Student: The target is a DUF1878 family protein from Bacillaceae: MDHLLTRIEKLEYHQTLLMKMIRSAGFEFDRLVITHNLGQPEVEEFLIMCEELNKEMLEQKAEKFIFYAPLFVQFKRRLTPKLDHREVIEACLKQRIFPELMDKLKRNIED

The starting antibody Fv, numbered sequentially along each chain, is: VH: QVQLQESGPGLVKPSETLSLTCTVSGFSVRIYPLHWVRQAPGKGLEWLGVIGIAGSVNYNTPFTSRLTISVDTSKNQFSLKLSSVTAADTAVYYCARETVSGSFHWGQGTLVTVSS VL: EIVLTQSPDFQSVTPKEKVTITCRASQSTSKLVHWYQQKPDQSPKLLIKHTKVLESGIPSRFSGSGSGTDFTLTINSLEAEDAATYYCQQGEDDRFTFGQGTKLEIK

Backbone model:
């Protein structure tokens, strides 16, 4: 019991140090995952959602039907409450996660 | 292979609670809004309610006092309970998954008869 | 609450004719509608999503149009297997409603 607690405390300290060391671009979404305490299953669920929205977006482009507001509504409905949609969209753009999708979603954000 | 299958008793006595379970495969109940819809014999489709991925519910107004929708992530199932039933609650009950377009992917439906 | 009113409630049609079904929303909305076909003893089947986008595997004789409060499903050259009940659906503000249905029968 004490050995496990000591291990956890050491890992948390190392995580804090690693977060201070991360300064370069390209990790913005990974940073949100860490700072908002998302687990791997939650990240996988997010990526599945993005893949499905991306397929819907590509289907709309193929039909020459460009109406992205419903995609944005679905993105917000399905996003974990742990994350803010504005921050996630920006982070995914910067980390190049579904960048075309995220660019279209960004255009629906109010100032 | 997305599939939804409703199950539960086909006969319920008046004033009792109607209880149905939807068992899903090919997806996780955690990632999709999930709906219940019913259809009385010879009548149209009636939306009952939805449970969202965060567990929030939204019920059709006539049912807010009688309807409970819940999810069991460990069994990959979600459920309907409708209390104080009458013959007017006799219907085919469908569970459905909301697609990213906002349309429904439907279960097969199960008839529930409320017998007086 | 948005009420969807379909017209007609019932129509008896000759094969190969053009059929038009309307769906009118009680309030002006920027939301899109979906169309379903339901045959006896079957679950509804999605035909049209987003007012006009044909679902994969649906014959091209089906089409949809509309915006705001007025939406239309069209069957160009009706076939015998198209005898069914048709529903429109919307989901504004996480509250979902269906039209009352339009039953098509073959003469």

Tutor: Every structure and outcome here comes from computational prediction rather than from an experiment.

Student: Should I prioritize the light-chain change L:G91->L when choosing which binders to make?

Tutor: Yes, predicted binding rises. The starting design has no reliable placement on the target, whereas this variant settles with its CDR-L3 leucine grazing target residues V73, Q74 and R77. Such light contact hardly explains the gain, though replacing a flexible glycine may also steady the loop. This becomes the baseline.

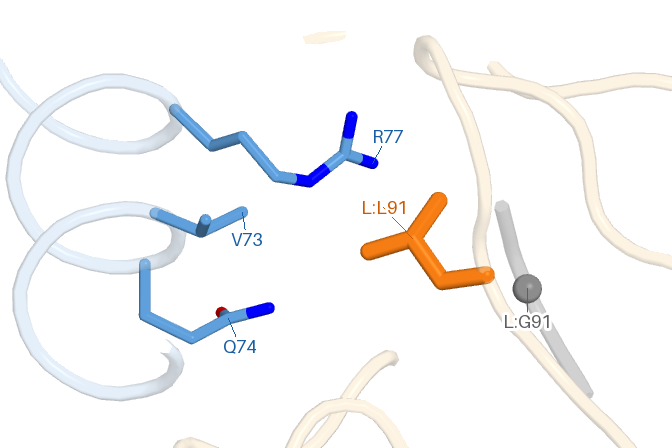
L:G91->L is shown with the old residue in gray, the new one in orange, and target V73, Q74 and R77 in blue. Here and below, any dashes link polar atoms that lie close in one sampled model; the text counts only contacts that most of the models share.

Student: True or false: with the heavy-chain change H:T99->Y, the binder no longer binds as well as the baseline.

Tutor: True, it is predicted to bind far less well. H:T99 in CDR-H3 makes a backbone hydrogen bond to target R78, and with tyrosine no convincing complex emerges. The large ring may not fit the loop shape that allows that bond.

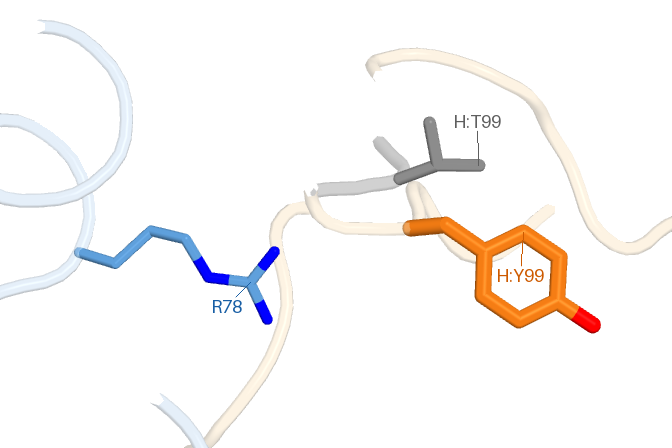
H:T99->Y is shown beside target R78.

Student: Is binding better after L:K52->S, or not?

Tutor: No, it is predicted to be worse. L:K52 in CDR-L2 rests against target F65, while serine keeps no consistent contact. Lysine's long hydrocarbon stem probably covers the ring in a way serine cannot. L:H50 picks up target F67, without making up the loss.

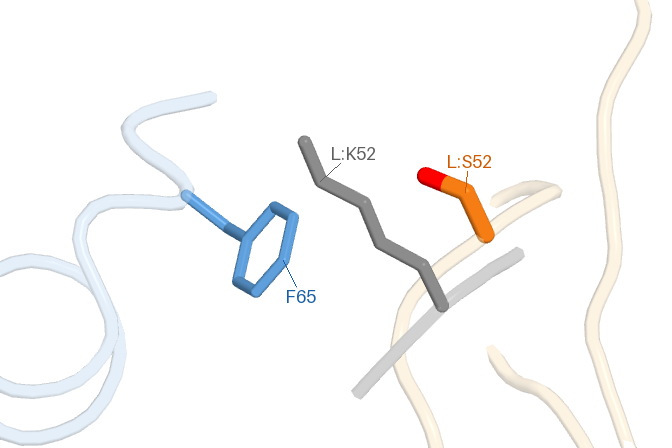
L:K52->S is shown beside target F65.

Student: Hypothetically, would H:S103->T make this binder worse or better?

Tutor: Neither, as modelled binding is about the same. Neither residue at this CDR-H3 position holds a contact with the target. Elsewhere, H:S101 gains a hydrogen bond to target E56 while H:Y32 loses its packing against target R78, which may cancel out. The baseline keeps serine.

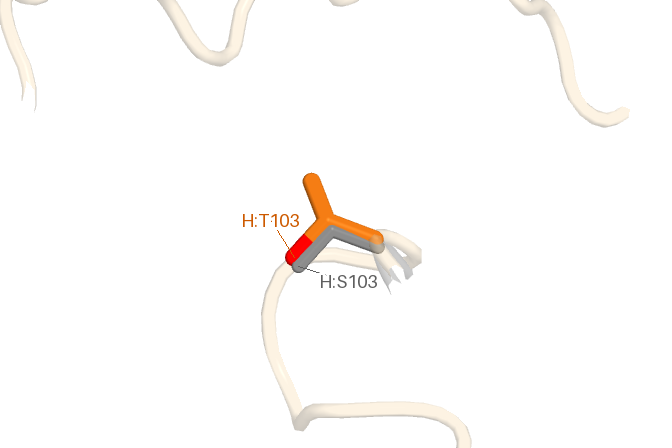
H:S103->T is shown with no target residue close enough to draw.

Student: What does H:I31->M do to affinity for the target?

Tutor: It raises predicted affinity greatly. In CDR-H1, isoleucine lies against target E45, and methionine reaches target I48 as well. A longer, flexible side chain finding that hydrophobic surface plausibly explains the gain, even though H:E98 and H:T99 lose their backbone hydrogen bonds to target R78. The methionine joins the baseline.

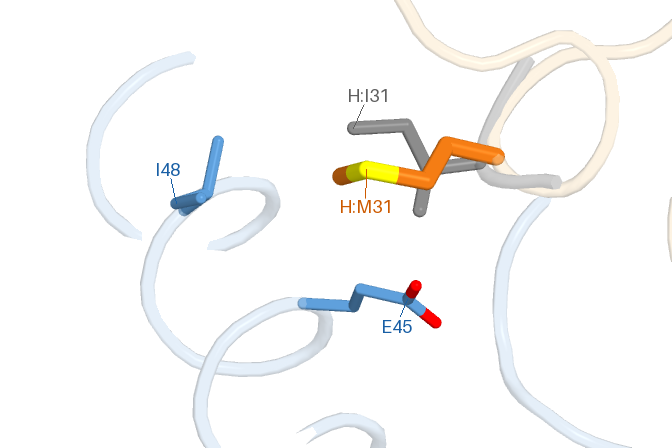
H:I31->M is shown with target E45 and I48.

Student: Tell me whether H:I53->E raises, lowers or preserves binding.

Tutor: It lowers predicted binding sharply. H:I53 in CDR-H2 nestles against target R78 and L79, and the glutamate variant has no dependable binding position. An acid near arginine might look attractive, but this spot seems to need nonpolar contact with the leucine and the arginine's stem.

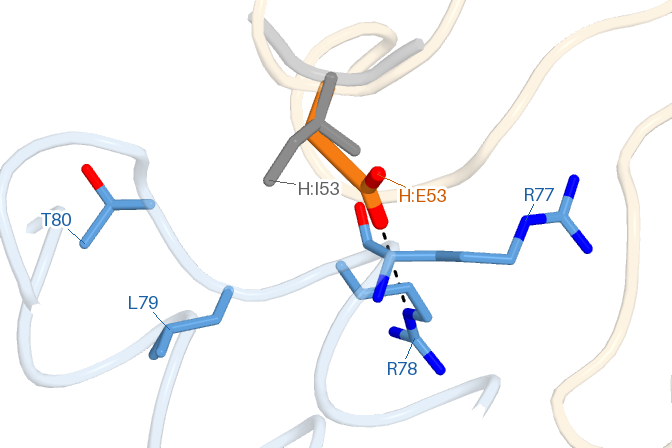
H:I53->E is shown with target R77, R78, L79 and T80.

Student: Should I prioritize H:G102->I?

Tutor: There is no particular reason to, since predicted binding is essentially unchanged. The CDR-H3 glycine only brushes target Q74, whereas isoleucine sits against P70, V73 and Q74. H:T99 also gains a backbone hydrogen bond to Q74, L:L32 meets target P70 and L:H50 meets target F67, while H:R30 loses its packing against target E45. The contacts don't explain the lack of benefit, and glycine stays.

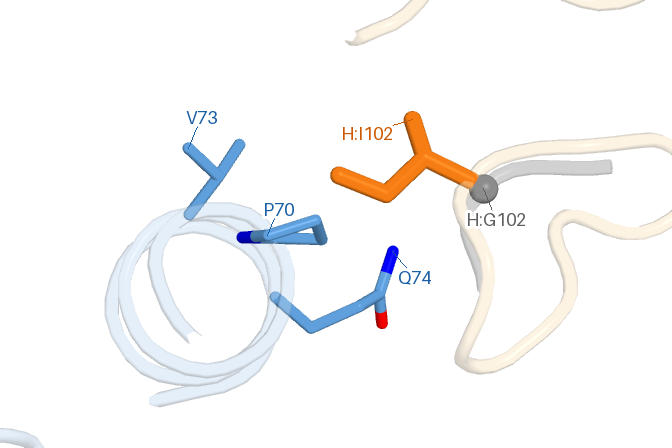
H:G102->I is shown with target P70, V73 and Q74.

Student: True or false: with H:R30->S, binding falls short of the baseline.

Tutor: True, computed binding is weaker. H:R30 in CDR-H1 lies along target E45 and forms a salt bridge with it. Serine offers only a hydrogen bond to E45, so the loss of charge pairing and packing is the likely cost.

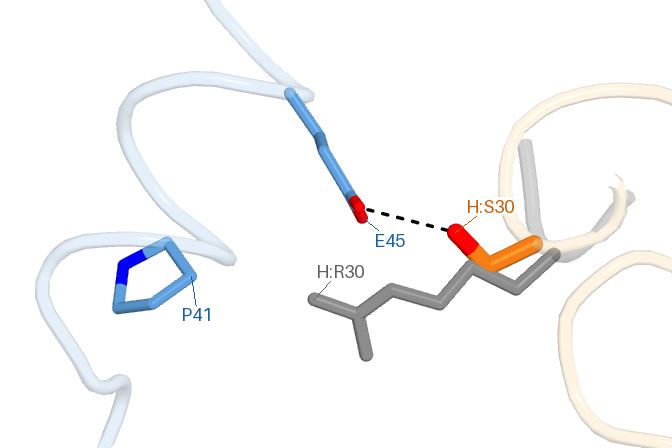
H:R30->S is shown with target P41 and E45.

Student: Is binding better after L:L91->Y, or not?

Tutor: No, the prediction is worse. Leucine lightly touches target V73 and R77. Tyrosine instead hydrogen-bonds to target Q74, and L:H50 gains a hydrogen bond to target E56. Those bonds may not repay the cost of pulling polar groups out of water. Since leucine also beats glycine, a medium-sized nonpolar residue seems to suit this position.

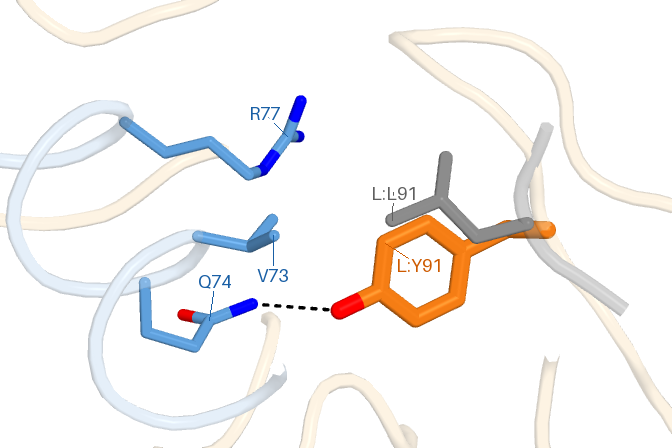
L:L91->Y is shown with target V73, Q74 and R77.

Student: Hypothetically, would H:H35->W make binding worse or better?

Tutor: Much worse, by prediction. Both residues at this CDR-H1 position only skim target R77, but contacts shift elsewhere. L:H50 trades packing against target P70 for a hydrogen bond to E56, L:V53 meets target E63, and L:F96 comes away from R77. This position usually lies near the junction of the heavy and light domains, so tryptophan's bulk may disturb how they sit together.

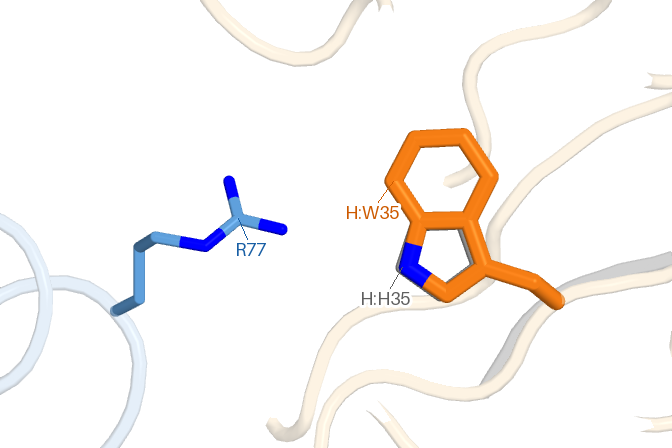
H:H35->W is shown beside target R77.

Student: What does H:E98->N do to affinity?

Tutor: It reduces expected affinity severely. H:E98 in CDR-H3 hydrogen-bonds to target Q74 and lies against target R77, forming a salt bridge with it. With asparagine, the binder cannot be placed with any certainty. Being shorter and neutral, asparagine presumably lacks both the reach and the charge to hold R77.

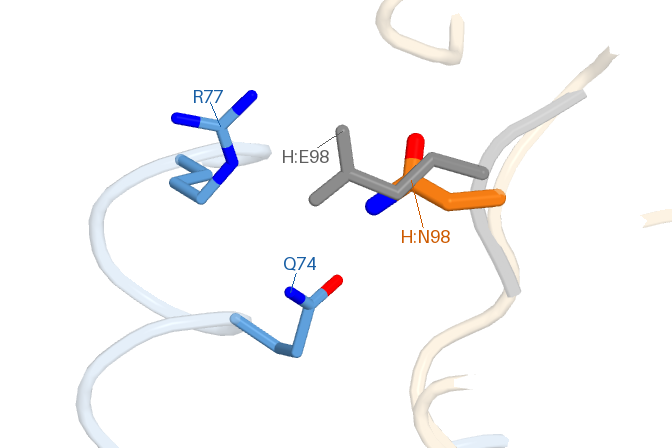
H:E98->N is shown with target Q74 and R77, the variant laid onto the earlier design's pose.

Student: Does H:I53->W raise, lower or preserve binding?

Tutor: It lowers predicted binding a great deal. Isoleucine's fit against target R78 and L79 again gives way to an uncertain complex. Tryptophan is hydrophobic but much larger, so together with the glutamate result, this suggests the site cares about shape as well as polarity.

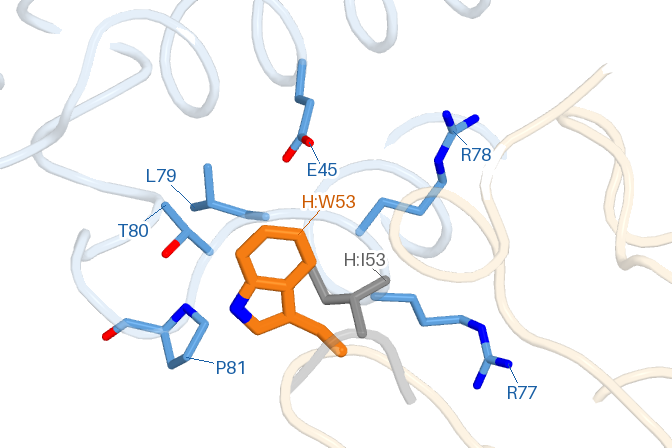
H:I53->W is shown with target E45 and R77 through P81.

Student: Should I prioritize H:V100->S/H:F104->L?

Tutor: Yes, modelled binding improves. Both changes are in CDR-H3. H:V100 presses against the target's acidic E52 and E56, whereas serine hydrogen-bonds to target R78. Position H:104 has no lasting target contact with either residue. Meanwhile L:V53 gains target E63, and L:L32, L:H50 and L:F96 lose their packing against target F67, P70 and R77, respectively. Serine may suit these charged surroundings better than valine, but neither change appears alone, so the credit belongs to the pair. Both enter the baseline.

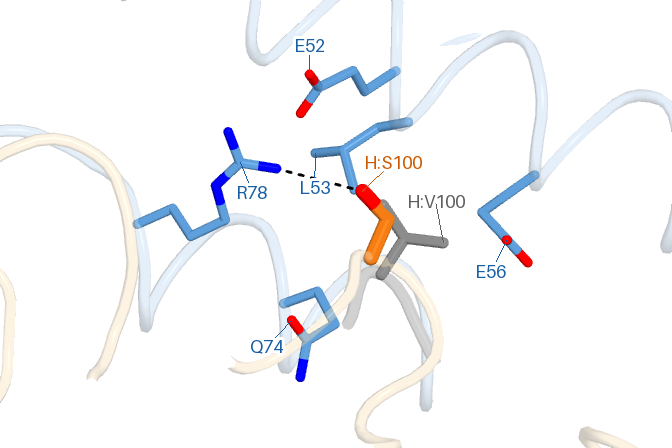
H:V100->S is shown with target E52, L53, E56, Q74 and R78.

Student: True or false: with L:L32->F/L:D94->Y, the binder no longer binds as well as the baseline.

Tutor: True, predicted binding is far weaker. In CDR-L1, leucine contacts target F65, while phenylalanine lies against F67 and P70 instead. In CDR-L3, aspartate forms a salt bridge with target R77, which tyrosine scarcely reaches. Losing that charge pair is a plausible cause, but so is leaving F65, and this variant cannot separate them.

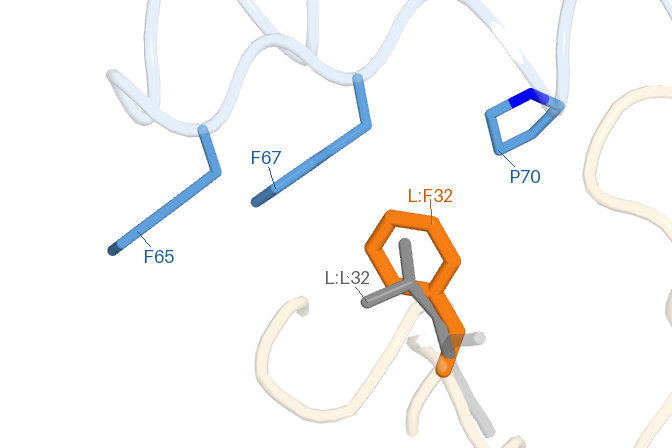
L:L32->F is shown with target F65, F67 and P70.

Student: Is binding better after H:P33->V, or not?

Tutor: Not better, as the prediction is about level. The CDR-H1 proline makes glancing contact with target R77 and R78. Valine sits more firmly against R77, and L:H50 regains target P70. Either compact nonpolar residue seems acceptable, and the baseline keeps proline.

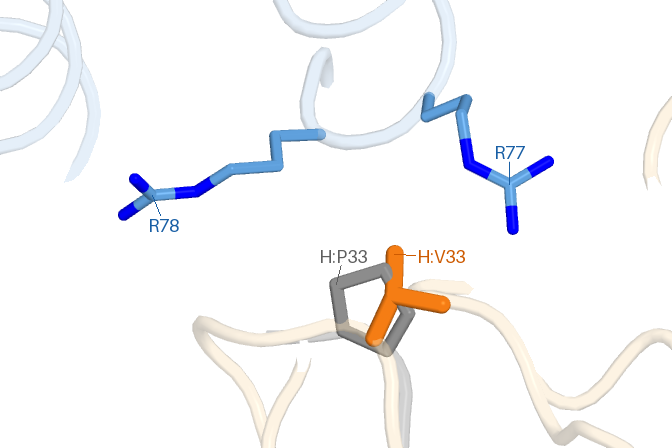
H:P33->V is shown with target R77 and R78.

Student: Which design comes out best overall?

Tutor: The one carrying L:G91->L/H:I31->M/H:V100->S/H:F104->L. It has a confidently modelled interface and is predicted to bind far better than the start. Its sequence is: VH: QVQLQESGPGLVKPSETLSLTCTVSGFSVRMYPLHWVRQAPGKGLEWLGVIGIAGSVNYNTPFTSRLTISVDTSKNQFSLKLSSVTAADTAVYYCARETSSGSLHWGQGTLVTVSS VL: EIVLTQSPDFQSVTPKEKVTITCRASQSTSKLVHWYQQKPDQSPKLLIKHTKVLESGIPSRFSGSGSGTDFTLTINSLEAEDAATYYCQQLEDDRFTFGQGTKLEIK

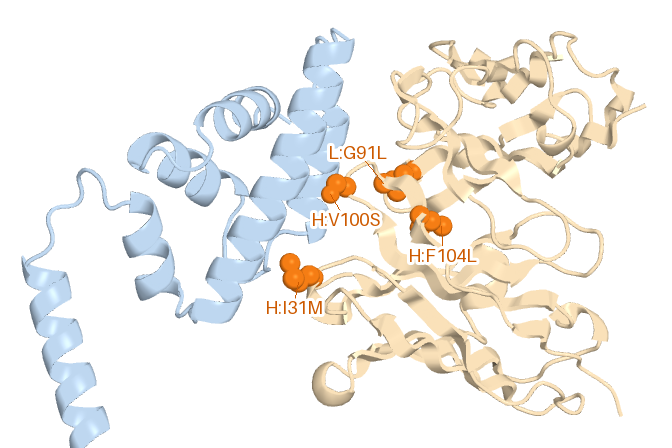
The whole final complex is shown with the target in pale blue, the binder in pale orange, and side chains that differ from the start as orange spheres.

Student: What does this target want from a binder?

Tutor: The predictions favor complementary charges along its helices. Target R77 pairs with the acidic H:E98 and L:D94, and H:E98 also hydrogen-bonds to target Q74. The target's acids meet long basic side chains, with H:R30 at E45 and framework residue L:K49 at E56 and E59, though no variant tests that lysine. Target R78 hydrogen-bonds with the small polar H:S100 and the backbone of H:M31, while H:Y32 lies against it and hydrogen-bonds to target E52.

They also favor nonpolar contacts of suitable size: a flexible methionine at H:31 reaching target I48, a compact isoleucine at H:53 against R78 and L79, and a leucine at L:91 beside R77. H:A54 meets target P81, and target F65 is surrounded by L:L32, L:H50, L:K52 and L:V53.

They argue against shortening H:R30 or L:K52 to serine, removing the acid at H:98, putting an acid at H:53, or combining aromatic replacements at L:32 and L:94. Large rings also fare poorly at H:35, H:53, H:99 and L:91. Extra contact alone, as at H:33 and H:102, is no assurance of better predicted binding.